Tuning a minibinder against fluoroacetyl-CoA thioesterase

The starting design is a 66-residue minibinder that lays its second and third helices against a bacterial enzyme, fluoroacetyl-CoA thioesterase. All structures and binding effects described here come from computational prediction, not from laboratory measurement.

Target sequence: MEFNVREGMTAAMEIYVTENDTAIKLGSGNLRVLATPAMIALMENTSKSSVDLHLPFGYTTVGIDLNIKHIKASTVGMKIRCEAHLIKVEDKKLFFKVQAWDETGKIGEGNHTRYIVNSEEFMKKIQL

Starting binder: RMTLEELRREVEELERRAAEIPEAELAQLKFELSTKVHAMVDEGSDDPELKRELEALYERIRRIGQ

Structure prediction before any mutation:
Amino acid sequence: MEFNVREGMTAAMEIYVTENDTAIKLGSGNLRVLATPAMIALMENTSKSSVDLHLPFGYTTVGIDLNIKHIKASTVGMKIRCEAHLIKVEDKKLFFKVQAWDETGKIGEGNHTRYIVNSEEFMKKIQL
Amino acid sequence: RMTLEELRREVEELERRAAEIPEAELAQLKFELSTKVHAMVDEGSDDPELKRELEALYERIRRIGQ
Repeated sequence: MEFNVREGMTAAMEIYVTENDTAIKLGSGNLRVLATPAMIALMENTSKSSVDLHLPFGYTTVGIDLNIKHIKASTVGMKIRCEAHLIKVEDKKLFFKVQAWDETGKIGEGNHTRYIVNSEEFMKKIQL
Repeated sequence: RMTLEELRREVEELERRAAEIPEAELAQLKFELSTKVHAMVDEGSDDPELKRELEALYERIRRIGQ
């Protein structure tokens, strides 16, 4: 199977911080600020979106590694912009650089690795 | 929970409007539709007729704006 993914693919996403995205709501902290795991979920979704439609039907990616710094807190209602850049492809491993900003500047950055899988084969393996 | 007919209508609507939508916005909308296709595949994984229909929709989504 040949996959039409290549270095240089990118995507960007924007969200607004909701109450459900806060550290206190998710249990990752006690403050009403954008939770680190919520920022990371946005980074994963953005990375996935940069490659998804270049994969054949029945294929997707799964996250296998994250090395992320959360640099600055963001409050409920702030707009968050995230960018993902596919910087290296090694067979089925996809290496991304990810960055995020709020309205005041950069709030996080790092690296994320995803792996291409056949969805049915993947789910069958873990269900049995 | 979305039905196949609802998803089909969303694809048709995007096909109709695609020429009026900026490229970056179109890419995001196509991605969102493809995510719904994946969710329905997961929900109906043992129905080969549904799977064929969803594969056809997936290919339609990929072609929007090309």

On binder helix 2, Q28 touches target M13, and F31 rests among target M13, N45, K48, S49 and D52. Binder K30, S34, Y58, I61 and R62 gather around target L53, while binder V41, K51, E55 and Y58 meet target F57. Binder K51 also forms a salt bridge with target E120. Each step modifies the running best and is compared with it.

The first step, D42M, replaces a helix 2 aspartate that has no lasting contact with the target. Is it beneficial, detrimental or neutral?

Prediction: Strongly beneficial, and D42M is carried forward. The methionine lies against target S119 and M123, so the gain probably comes from a flexible, nonpolar side chain covering surface that aspartate leaves unused.

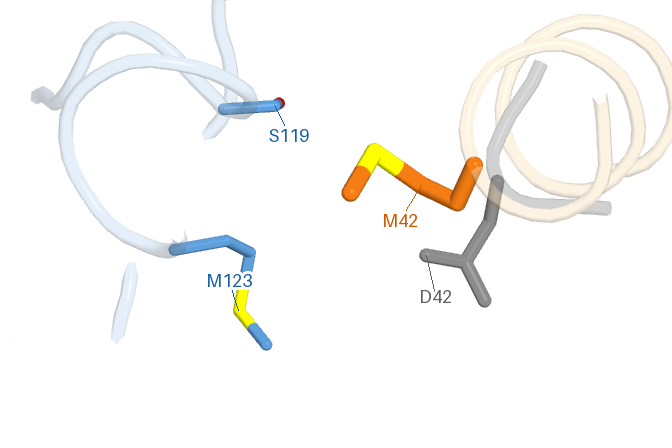
D42M beside target S119 and M123, with the old side chain in gray, the new one in orange and target residues in blue. Dashes in these pictures mark polar contacts in a single prediction; some don't hold up in repeat predictions, and the text doesn't count them.

E55D shortens a helix 3 glutamate that leans on target F57. How does it affect binding?

Prediction: Very unfavourably. The variant has no reliable placement on the target. Aspartate keeps the charge but loses a methylene group, which suggests that reach matters here.

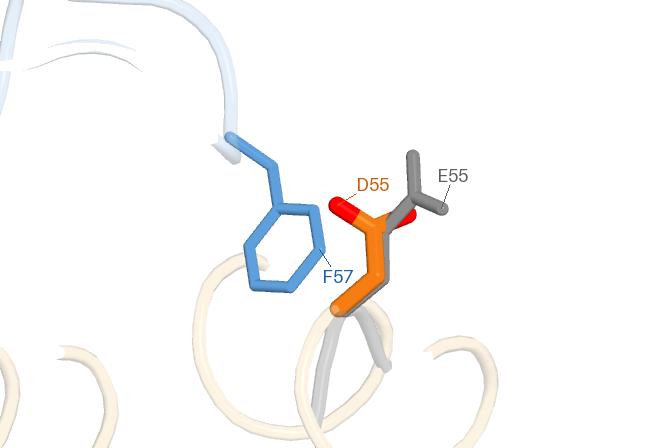
E55D with target F57, overlaid on the earlier design's pose.

E55G/R62H removes that same glutamate side chain and replaces a helix 3 arginine, which touches target L53 and hydrogen-bonds to the backbone of target L53 and L55. What affinity change is expected?

Prediction: A large decrease. No convincing complex emerges. Glycine may loosen the helix and histidine may fall short of the target backbone, but this step cannot separate their effects.

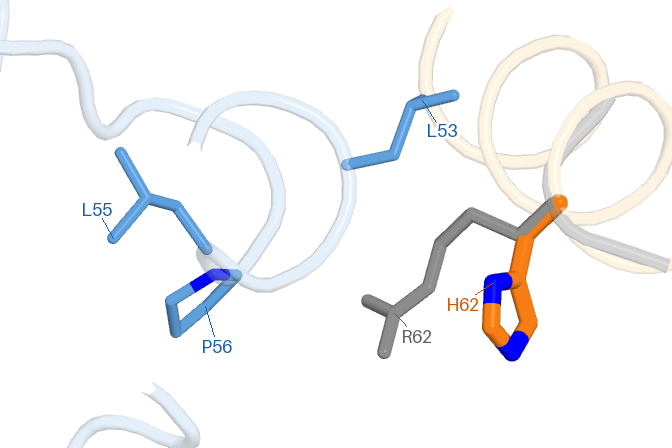
R62H with target L53, L55 and P56, overlaid on the earlier design's pose.

K30N changes a helix 2 lysine that lies against target L53. Is this version a better binder than the running best?

Prediction: No, it is much poorer. Asparagine only grazes target L53, and a contact gained between binder I61 and that leucine does not compensate. Lysine's long hydrocarbon stem likely covers the leucine better than a short amide can.

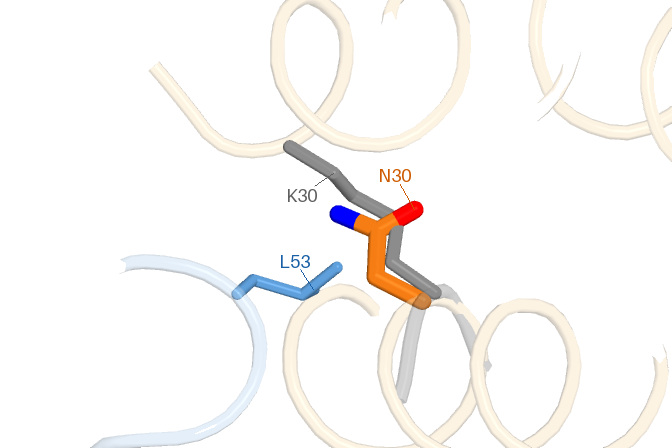
K30N beside target L53.

F31Q replaces the helix 2 ring that spans target M13, N45, K48, S49 and D52. Which label fits: beneficial, detrimental or neutral?

Prediction: Neutral, so F31 stays. Glutamine touches a smaller patch, target S49 and D52, but adds a hydrogen bond to that aspartate. The polar interaction may offset the lost packing.

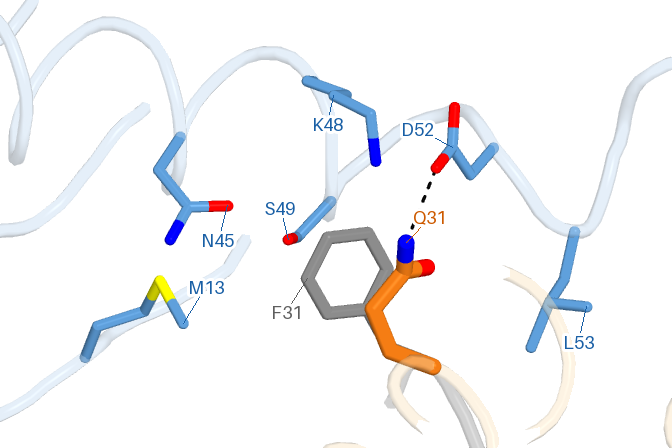
F31Q among target M13, N45, K48, S49, D52 and L53.

F31M/S34R alters the same phenylalanine along with a serine, one turn away, that touches target L53. What is the effect on binding?

Prediction: Binding suffers badly, and the binder's position becomes uncertain. Since position 31 tolerates glutamine, crowding by the bulky arginine is a plausible cause, though neither substitution is tested alone.

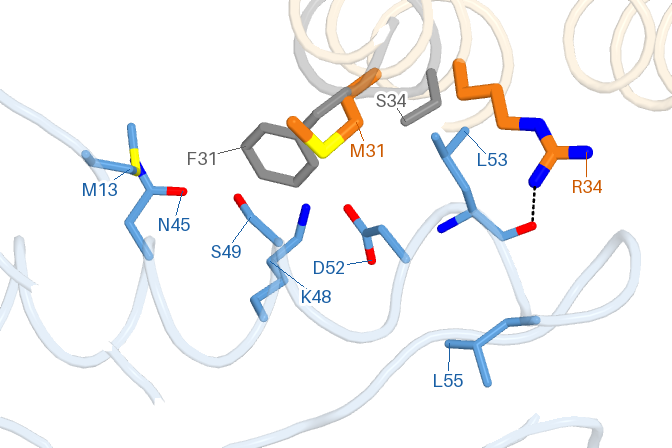
F31M/S34R with target M13, N45, K48, S49, D52, L53 and L55.

E55Y puts an aromatic ring in place of the glutamate next to target F57. What should happen to affinity?

Prediction: A steep decrease. Aromatic rings can pair well, but this variant yields no dependable binding arrangement. Tyrosine may be too bulky, or the missing charge may matter.

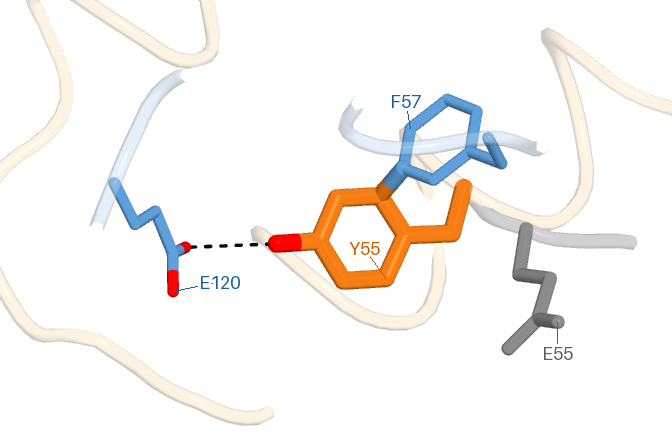
E55Y near target F57 and E120.

E55Q keeps the length of the side chain touching target F57 and removes its charge. Does it bind better than the running best?

Prediction: No, far worse, again without a well-defined complex. Taken with E55D, this suggests that position 55 needs both length and negative charge. The contact with target F57 does not explain why charge would matter.

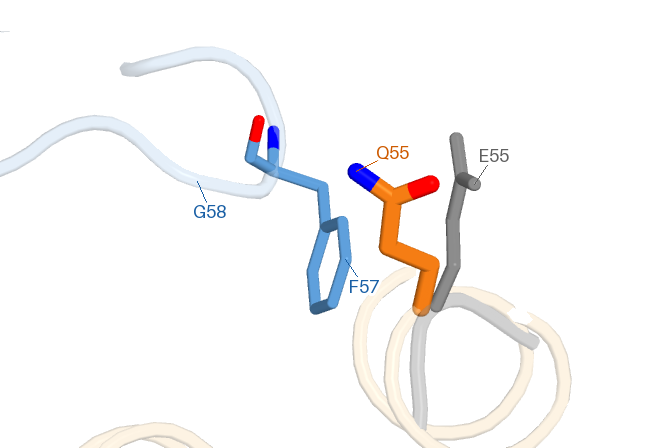
E55Q with target F57 and G58, overlaid on the earlier design's pose.

V41A trims a helix 2 valine that also meets target F57. Is that beneficial, detrimental or neutral?

Prediction: Beneficial, and V41A joins D42M in the running best. Alanine still touches target F57. It favours helices more than the branched valine does and may give the ring more room, either of which could account for the gain.

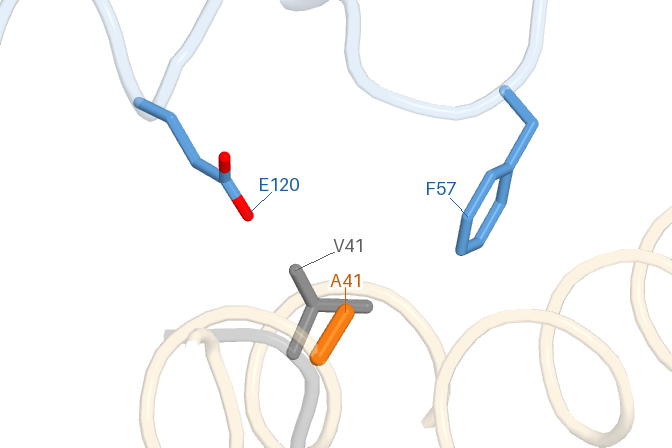
V41A beside target F57 and E120.

L54F/E55D changes neighbouring helix 3 residues, both in contact with target F57. How does binding respond?

Prediction: Very unfavourably, with no trustworthy docked structure. E55D was already damaging alone and could explain the loss, so this says little about phenylalanine at position 54.

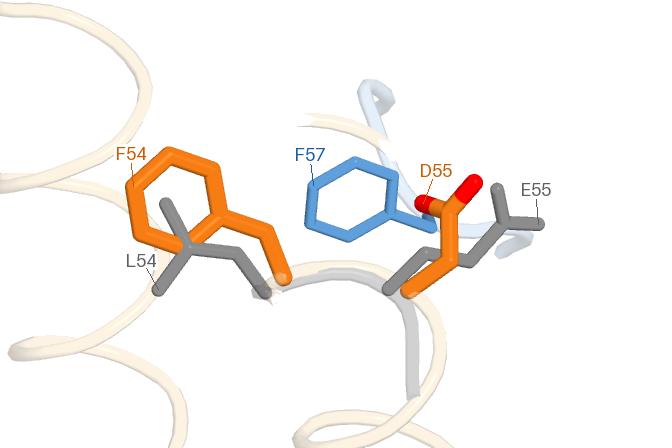
L54F/E55D with target F57, overlaid on the earlier design's pose.

Y58E replaces a helix 3 tyrosine that sits against target L53, P56 and F57 and hydrogen-bonds to the backbone of target D52 and L55. What is the expected change in affinity?

Prediction: A large decrease. The binder cannot be placed with any certainty. Glutamate probably suits this spot poorly because it removes a broad ring and brings charge up against nonpolar side chains.

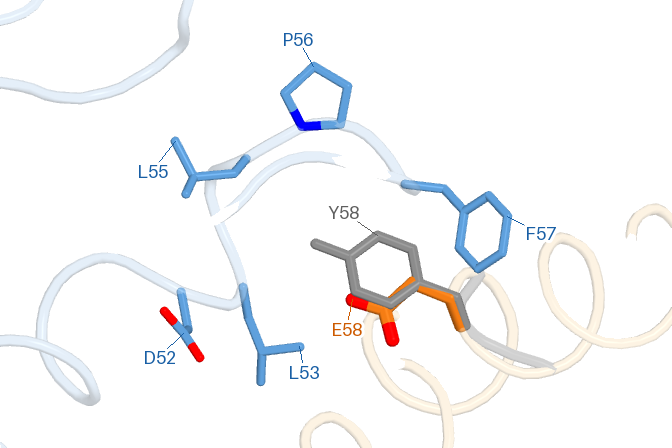
Y58E with target D52, L53, L55, P56 and F57, overlaid on the earlier design's pose.

V37I enlarges a helix 2 valine that just brushes target F57. Is the result a better binder?

Prediction: No, the two are on par, and V37 stays. Isoleucine makes fuller contact with target F57, and binder I61 picks up target L53. These added contacts bring no clear predicted benefit.

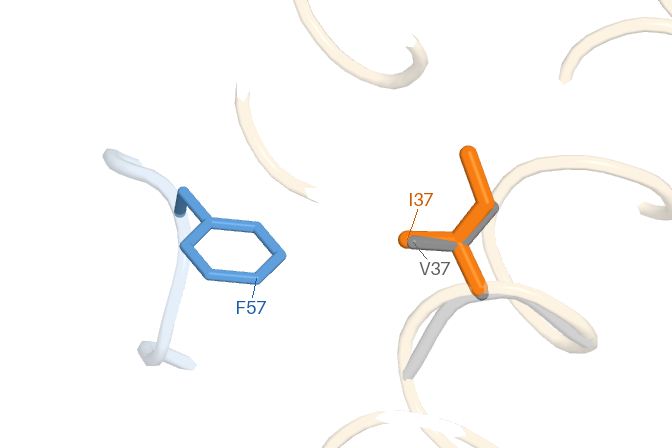
V37I beside target F57.

R62S shortens the arginine that, in the running best, touches target L53 and hydrogen-bonds to its backbone. Beneficial, detrimental or neutral?

Prediction: Severely detrimental, leaving the binding geometry unresolved. Serine can form hydrogen bonds but likely cannot span this gap. A need for reach would also fit the earlier E55G/R62H result.

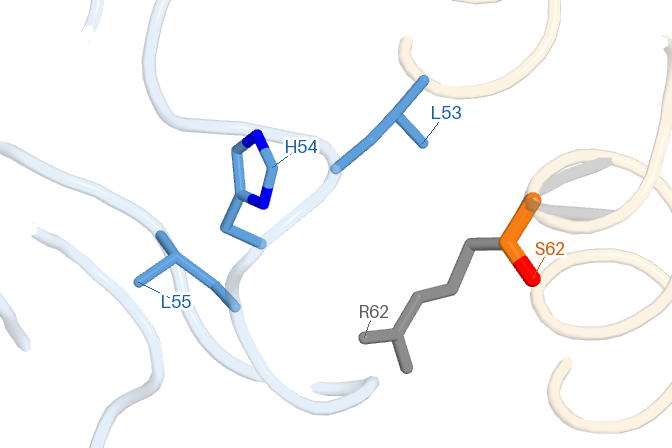
R62S with target L53, H54 and L55, overlaid on the earlier design's pose.

K30D/A41K reverses the charge of the lysine on target L53 and lengthens the alanine on target F57. What does the pair do to binding?

Prediction: Binding suffers greatly, and no credible fit appears. Either substitution could be responsible, since earlier steps suggest that position 30 prefers a long side chain and position 41 a small one.

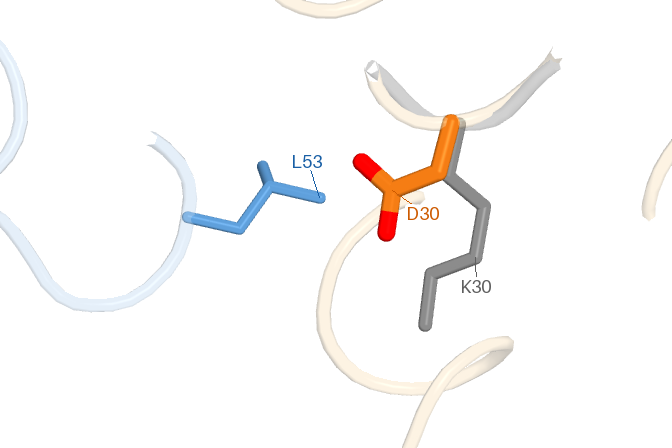
K30D with target L53, overlaid on the earlier design's pose.

A24E/Y58F changes a helix 2 alanine with no stable target contact and removes the hydroxyl from the tyrosine that hydrogen-bonds to the backbone of target D52 and L55. How is affinity expected to change?

Prediction: An increase, and both substitutions are carried forward. Binder E24 touches target A12 and forms a salt bridge with target R81, though it sits near the like charge of target E14. Binder F58 keeps target L53 and F57 but gives up the hydrogen bonds and target P56, while binder H38 loses its packing against target S119. The salt bridge may drive the gain, but neither substitution is isolated. The hydroxyl at least appears dispensable in this combination.

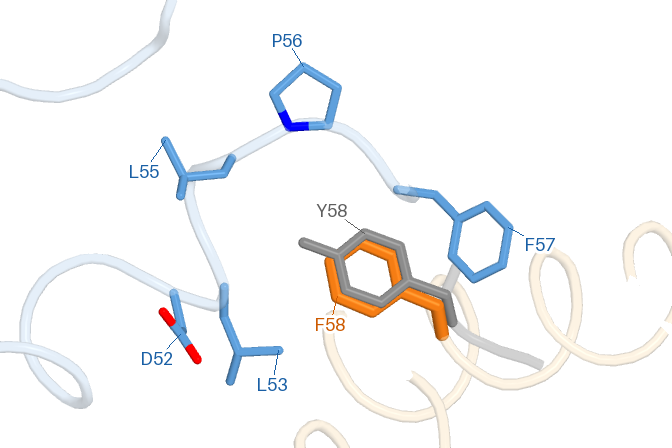
Y58F with target D52, L53, L55, P56 and F57.

I21V shortens a binder loop residue that makes no persistent contact with the target. Does it improve on the running best?

Prediction: No, they are about equal, so I21 stays. Valine does not engage the target either, which probably explains the lack of change.

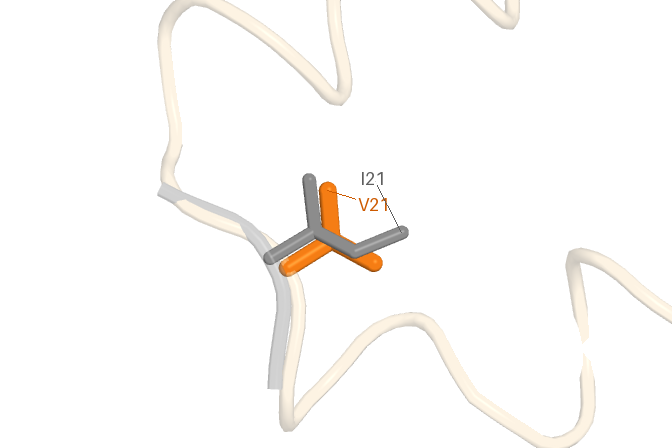
I21V, with no target residue close enough to draw.

The best design overall is A24E/V41A/D42M/Y58F. It has a confidently modelled interface and is predicted to bind far better than the start.

Final binder: RMTLEELRREVEELERRAAEIPEEELAQLKFELSTKVHAMAMEGSDDPELKRELEALFERIRRIGQ

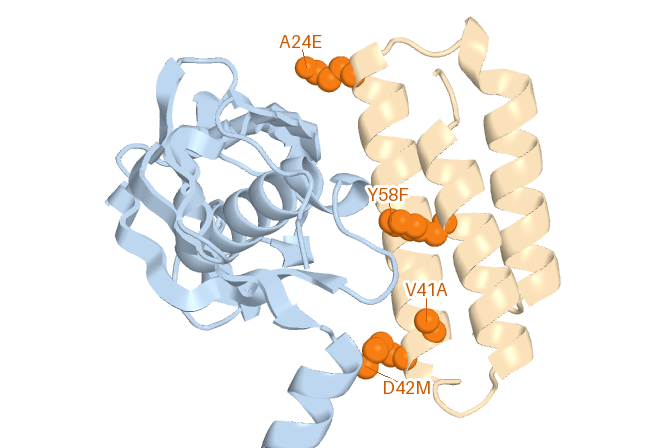
The final complex, with the target in pale blue, the binder in pale orange and side chains that differ from the start as orange spheres.

The predictions favour a binder that surrounds target L53 and F57 with closely fitted side chains. On the binder, that means a long lysine at 30, a small alanine at 41, glutamate at 55, an aromatic ring at 58 and an arginine at 62 that reaches the target backbone. At the edges, they favour methionine at 42, which finally rests on target S119 and E120, and glutamate at 24 facing target R81, at least when paired with binder F58. Position 31 accepts phenylalanine or glutamine.

They weigh against shortening binder residues 30 or 62, replacing the ring at 58 with an acid, and making even conservative substitutions at 55. With less certainty, they also discourage long, positively charged side chains at 34 and 41.